The target is a DUF4178 domain-containing protein from an unclassified Variovorax.

Target sequence: MAKTYFLRFLLAGQEDDLICEVRKPESDRLEKILEGEYWANRRFWFDTIDGRSVLVNLKHLQGVRFLWNAAPRAPDSRIDPEEPMKIVLVGNKVISEPPPEDAKDLYTLFWELELGNDEVVTFMDVDGELFSLVPDQIVYLSAPKEVVDEGRREADEEDGGLEA

Starting minibinder sequence: SEPELRIEARRLFLHALRLMVKRGVDSREIDRFKAEYRYYQDRGDYEELIEILERRIEELKEEARR

Predicted structure:
């Protein structure tokens, strides 16, 4: 009988928990990260069953419940690739915008945050104005997986086929 | 315009950084690169910064092909 896995994140300053259905390897990976010495400096980038890429800034983690059910899996459902990206900030503030037209920008945002870069994240909003975010003020980021994956493929092409 | 140059410089910086990480460049070299980027950024020398970054990306791609 297949198990259904969930991560339920308790995040500082947020009234609602973040609940994500995930594959077992993602649940196992988070568990391993939390066993590490400097886990709070980590940003956990994972994919959900329903087709989101999510990055959680573990600095704001108050707890996580590793949940599972023995229930049959629900029918496959995927979110619309045009669903907004969400940036959830300290203080329960949410920025909700369409995913960038250049998918490389979205992928690169996830990538640089997971890398642990401390630099202010700056991009141009839909009105052509600069918008800067302080990485430590980001609680979590969510976006359509399909767009993030497209961005990764395009970045790999741009890198001239240089693979790690 | 300066806002556009800042964004272009940032994109080039992240591109170079991605190449360095994929190649396994030593963390000390990455730290020096970040410091160089910040130096030009703090001075507002974005056109020179873009030239430096474009050259670095070209060098990283050439080294990967050897």
């Amino acid at each position: 009988m297949a198990k259904t896995y969930f991560l339920r994140f308790l995040l500082a300053g947020q009234e609602d928990d973040l609940i994500c259905e995930v594959r077992k390897p993602e649940s196992d990976r988070l568990e391993k990260i939390l066993e590490g010495e400097y886990w709070a400096n980590r940003r956990f980038w994972f994919d959900t069953i329903d087709g989101r890429s999510v990055l959680v800034n573990l600095k704001h983690l108050q707890g996580v419940r590793f949940l599972w059910n023995a229930a049959p899996r629900a029918p496959d459902s995927r979110i619309d690739p045009e669903e907004p990206m969400k940036i959830v900030l300290v203080g329960n503030k949410v920025i909700s915008e369409p995913p960038p037209e250049d998918a490389k920008d979205l992928y690169t945002l996830f990538w640089e945050l997971e890398l642990g870069n401390d630099e202010v994240v700056t991009f141009m909003d839909v009105d052509g104005e600069l918008f800067s975010l302080v990485p430590d003020q980001i609680v979590y980021l969510s976006a359509p997986k399909e767009v993030v994956d497209e961005g990764r493929r395009e970045a790999d092409e741009e890198d001239g086929g240089l693979e790690a | 315009s300066e806002p556009e140059l800042r964004i272009e410089a940032r994109r080039l910086f992240l591109h170079a950084l991605r190449l360095m990480v994929k190649r396994g460049v030593d963390s000390r070299e990455i730290d020096r690169f970040k410091a160089e980027y910040r130096y030009y950024q703090d001075r507002g020398d974005y056109e020179e910064l873009i030239e430096i970054l474009e050259r670095r990306i070209e060098e990283l791609k050439e080294e990967a092909r050897r």

All structures and binding effects described here come from computation rather than experiment.

## Variant 1

With H15K and K22D in the binder, the modelled interaction gets much weaker. Originally, H15 hydrogen-bonds to target D159, and K22 forms salt bridges with target D156 and D159. The variant cannot be placed reliably, but aspartate would likely repel these carboxylates. The starting sequence remains the working design.

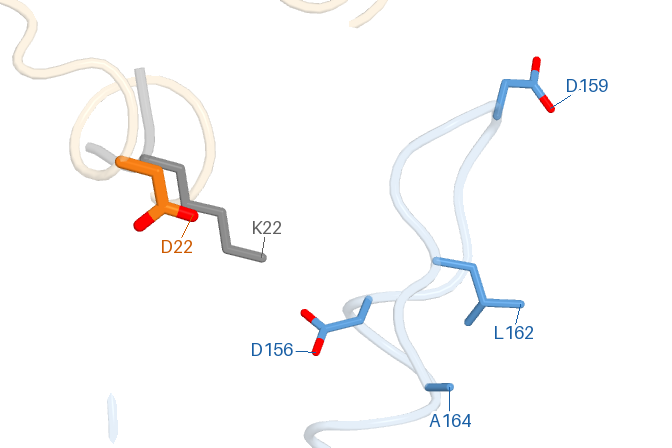
K22D near target D156 and D159, with the old side chain gray, the new one orange and target residues blue. Here and below, any dashes link polar atoms that lie close in one sampled model; some don't hold up in repeat predictions, and the text doesn't count them.

## Variant 2

L19K with V21I is expected to reduce affinity sharply. In the working design, L19 rests against target D159 and L162, and V21 against target W111. No dependable binding mode emerges; lysine may spoil nonpolar packing, or isoleucine may crowd the tryptophan.

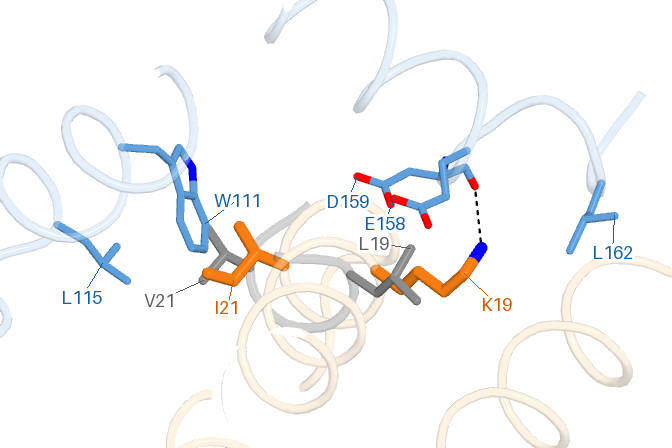
L19K and V21I beside target W111, D159 and L162.

## Variant 3

The substitutions L19I and K34R strengthen the modelled interaction. I19 keeps the contact with target D159 but not L162. R34 hydrogen-bonds to target N117, which lysine only grazed, and binder R18 gains a hydrogen bond to target T108. These bonds may account for the gain, and both substitutions enter the working design.

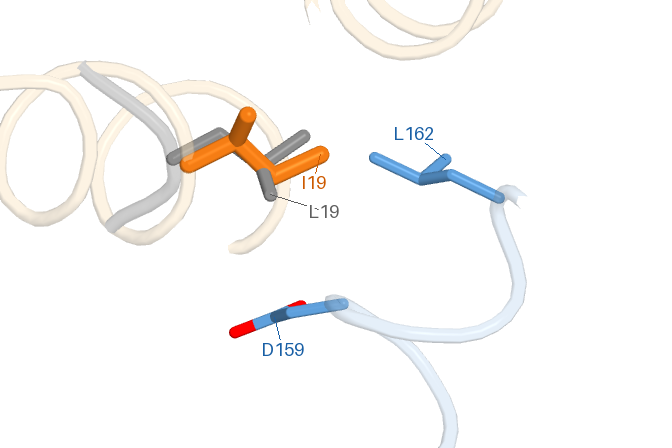
L19I beside target D159 and L162.

## Variant 4

Combining P3H and K22F greatly reduces predicted affinity. H3 lies against target L130, as proline did. F22 trades the salt bridges to target D156 and D159 for packing against L162 and E163, probably a poor exchange on so acidic a surface.

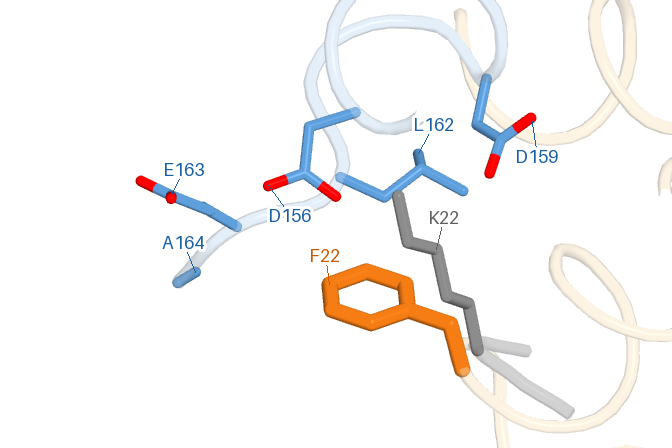
K22F among target D156, D159, L162 and E163.

## Variant 5

P3W, K22Y and K61V together leave the modelled interaction much weaker. The binder's placement is uncertain, including whether W3 still meets target L130. Tyrosine lacks the charge that paired K22 with the target's aspartates, and valine's side chain cannot replace the hydrogen bond from K61 to the target E158 backbone.

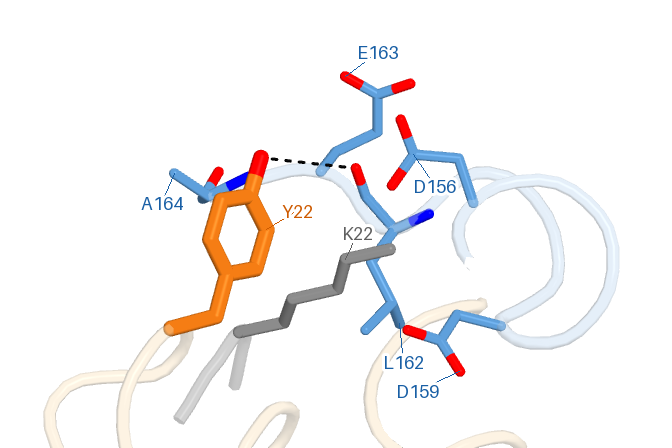
K22Y near target D156, D159 and L162.

## Variant 6

Affinity is expected to fall with V21F and R65Y. F21 reaches target L115 as well as W111, but Y65 gives up the contact with target L162, and binder R34 loses its bond to N117. New contacts from binder R10 to target E119 and from H15 to D159 apparently do not compensate.

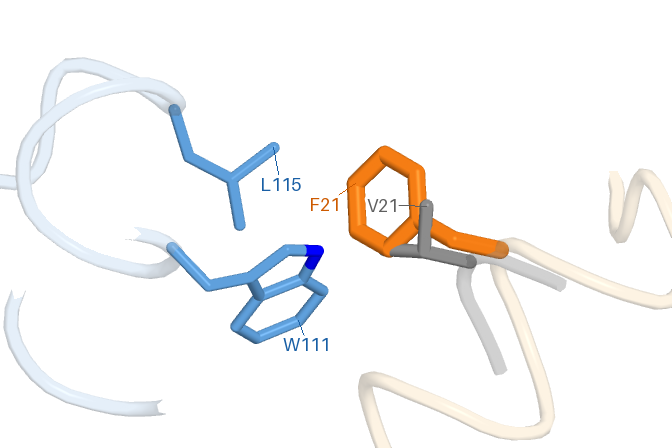
V21F beside target W111 and L115.

## Variant 7

The modelled interaction gets far weaker with R18L and I19K. No reliable arrangement is found, but R18 has much to lose: salt bridges to target E158 and D159, a hydrogen bond to T108, and packing that includes W111. Leucine cannot make those polar bonds, though K19 may also contribute.

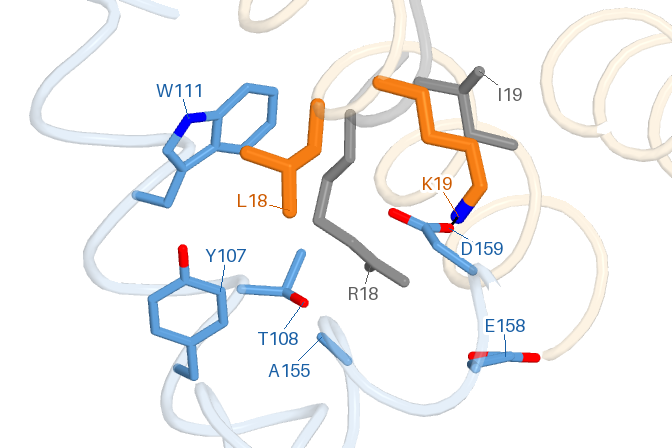
R18L and I19K with target T108, W111, E158 and D159.

## Variant 8

I7P, L14F and R34H are expected to reduce affinity substantially. The complex is too uncertain to assign contacts. Proline probably distorts the first helix where I7 meets target T122, F123, M124 and L130. Phenylalanine may also crowd target T108 and E112, and histidine may fall short of N117.

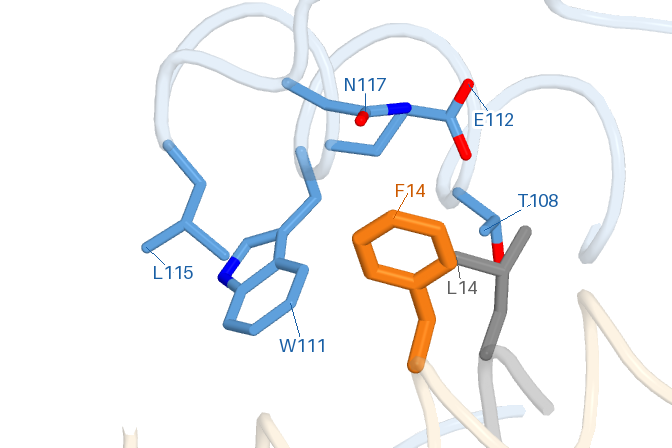
L14F near target T108, W111 and E112.

## Variant 9

A large drop in predicted affinity follows I7K, R18Y and K22R. Without a trustworthy pose, the cause is open. R22 preserves the positive charge, but K7 brings a charge to a largely nonpolar patch, and Y18 cannot form salt bridges with target E158 and D159.

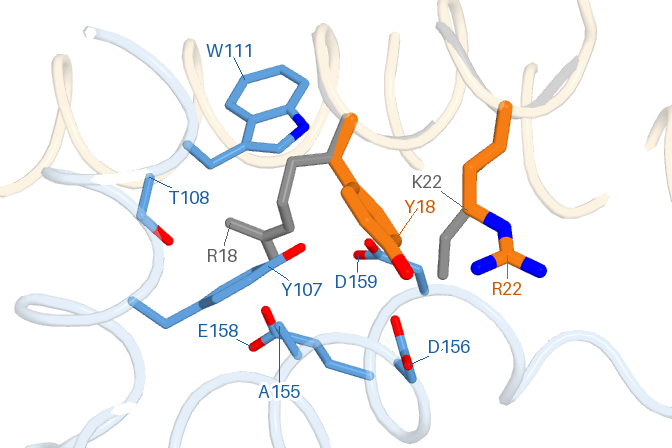
R18Y and K22R laid onto the working design's pose, near target W111, D156, E158 and D159.

## Variant 10

R11Q and L14M make the modelled interaction much weaker. The salt bridge to target D105 becomes a hydrogen bond, M14 keeps leucine's contacts with target T108 and E112, and binder H15 gains a bond to the E158 backbone. Lost charge pairing or methionine's flexibility may matter, but the contacts hardly explain so large an effect.

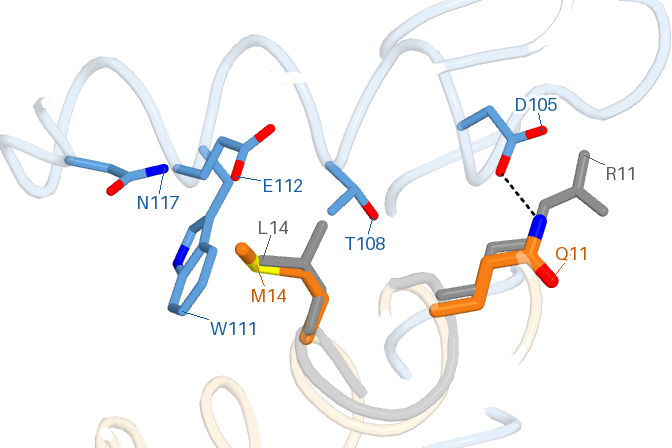
R11Q and L14M with target D105, T108 and E112.

## Variant 11

With P3K, L14H and H15Q, expected affinity falls steeply. Each makes a polar contact with the target: K3 with E129, H14 with E112, and Q15 with the E158 backbone. However, binder I7 loses its packing against target T122, F123 and L130, suggesting that the helix sits less snugly.

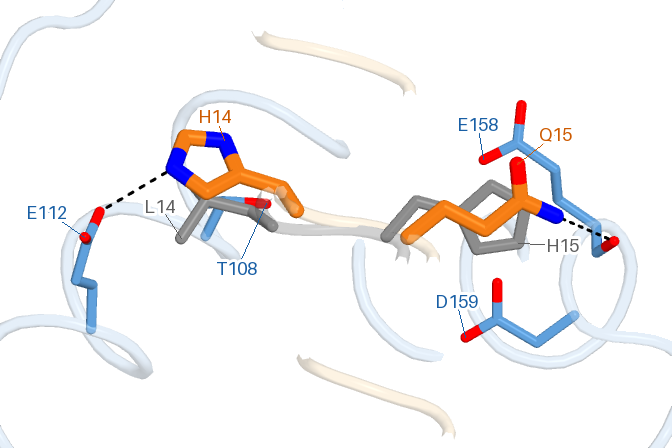
L14H and H15Q with target T108, E112, E158 and D159.

## Variant 12

Pairing P3M with R11H greatly weakens the modelled interaction. No convincing pose results. Methionine seems compatible with target L130, so the likelier cause is histidine, which is short and mostly neutral, replacing the arginine that pairs with target D105.

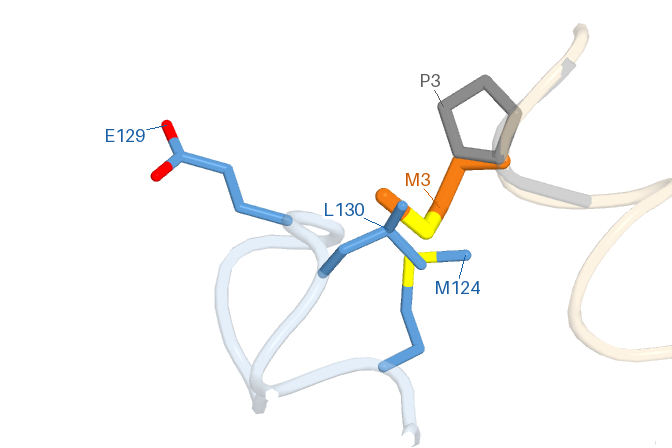
P3M laid onto the working design's pose, near target M124, E129 and L130.

## Variant 13

R6Q and L17F are expected to reduce affinity. Q6 only brushes target L130, where arginine packed, while F17 retains leucine's partners, target W111 and L115. Binder R34 also loses its hydrogen bond to N117, perhaps displaced by the larger ring.

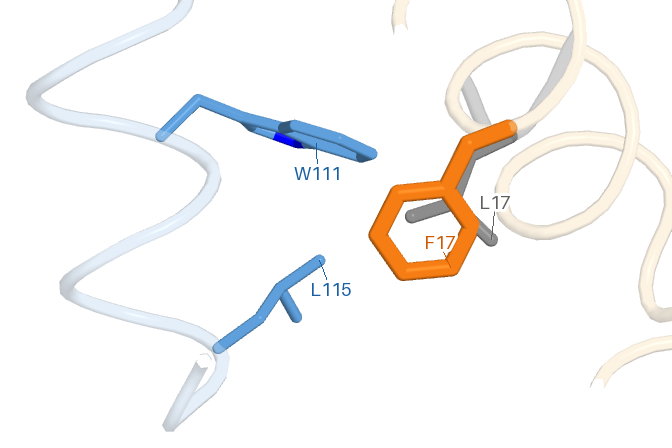
L17F beside target W111 and L115.

## Variant 14

The modelled interaction gets weaker with R6L, L17F and R65Y. L6 scarcely reaches target T122 and L130, Y65 loses target L162, and F17 adds no partners. The bond from binder R34 to N117 disappears again, consistent with an effect of the shared L17F, though neither variant isolates it.

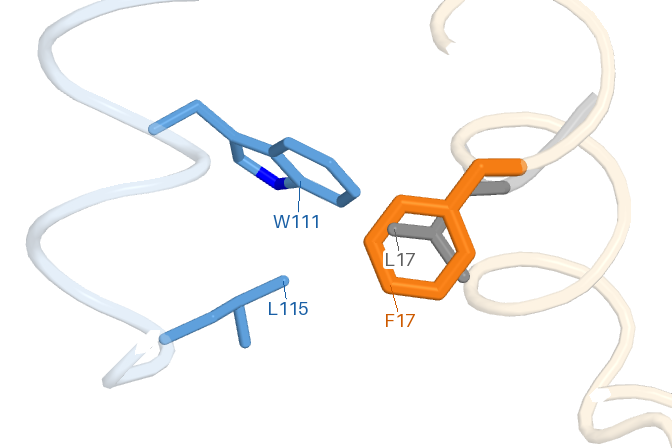
L17F with target W111 and L115.

## Variant 15

P3K and H15Q are expected to enhance affinity. K3 keeps proline's contact with target L130, adding a salt bridge to E129 and a hydrogen bond to the G128 backbone. Q15 preserves histidine's contacts with target E158 and D159 and adds a bond to the E158 backbone. Both join the working design. Variant 11 differs only by L14H, which marks that substitution as the cause of its large loss.

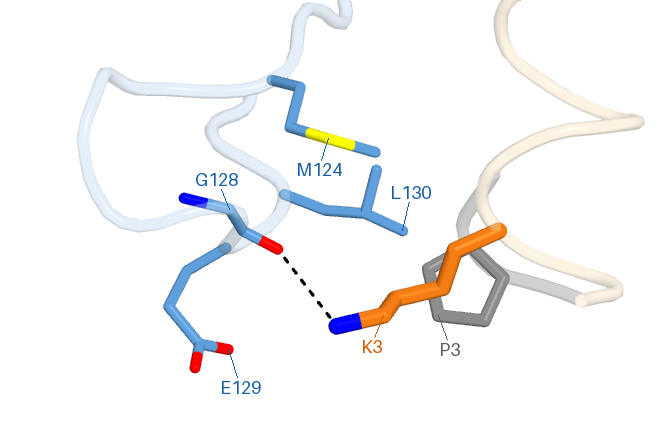
P3K beside target G128, E129 and L130.

## Variant 16

With R6F, V25A and E54R, the modelled interaction gets stronger. R6 now makes only marginal contact with target L130, whereas F6 lies against both T122 and L130, although binder I7 loses T122. Positions 25 and 54 make no persistent target contact, so the ring is the likeliest contributor, but it is not tested alone. All three are carried forward.

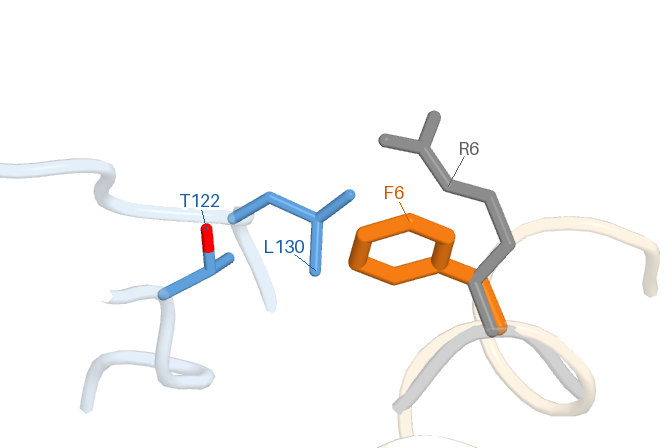
R6F beside target T122 and L130.

## Variant 17

L14H, R23L and Y37K reduce predicted affinity. H14 hydrogen-bonds to target E112, K37 pairs with target E119, and L23 makes no lasting target contact. Binder R11 and R18 gain contacts, but R10 loses its salt bridge to E112 and its packing against V121, and I7 loses F123. Histidine may be competing with R10 for E112.

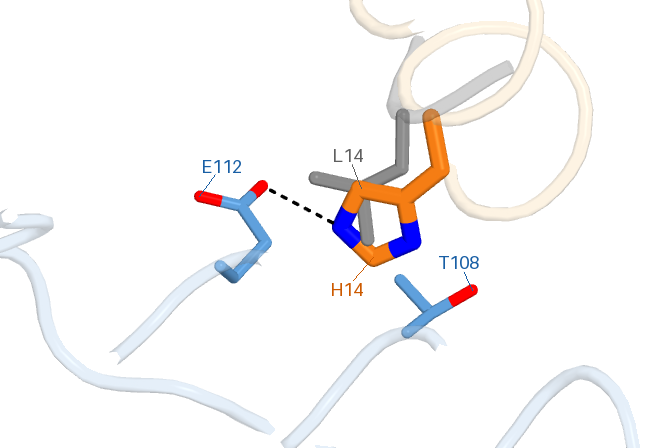
L14H beside target T108 and E112.

## Final design

Variant 16 is the best overall, with a much stronger modelled interaction than the start and a confidently predicted interface. It carries P3K, R6F, H15Q, L19I, V25A, K34R and E54R.

Final sequence: SEKELFIEARRLFLQALRIMVKRGADSREIDRFRAEYRYYQDRGDYEELIEILRRRIEELKEEARR

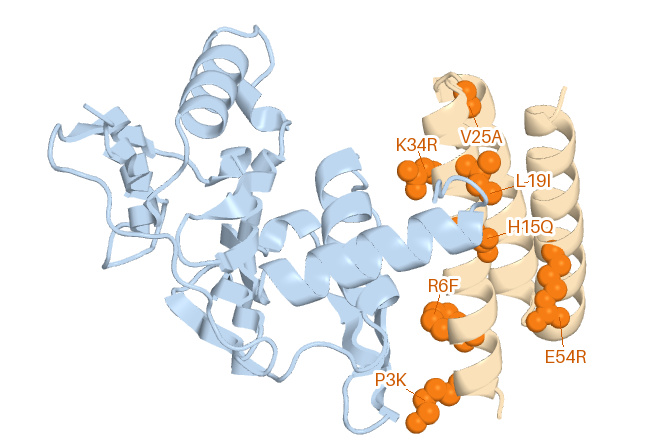
The final complex, with the target pale blue, the binder pale orange and side chains that differ from the start as orange spheres.

The predictions favor a binder whose first helix offers positive charges to the target's acidic residues: K3 to E129, R10 to E112, R11 to D105, R18 to E158 and D159, and K22 to D156. Binder Q15 and K61 add hydrogen bonds to the target E158 backbone.

Between these charges, the predictions favor nonpolar side chains of suitable size. Binder F6 and I7 cover the target patch formed by T122, F123, M124 and L130. Aliphatic residues suit the rest, with L14 against target T108 and E112, L17 and V21 against W111, and I19 against D159.

The clearest substitution to avoid is L14H, which lowers predicted affinity despite adding a hydrogen bond. Other warnings rest on combined substitutions: removing the positive charge at binder position 11, 18 or 22, placing proline or lysine at 7 or lysine at 19, and introducing phenylalanine at 14, 17 or 21. New contacts appear most useful when they leave the main salt bridges and nonpolar packing in place.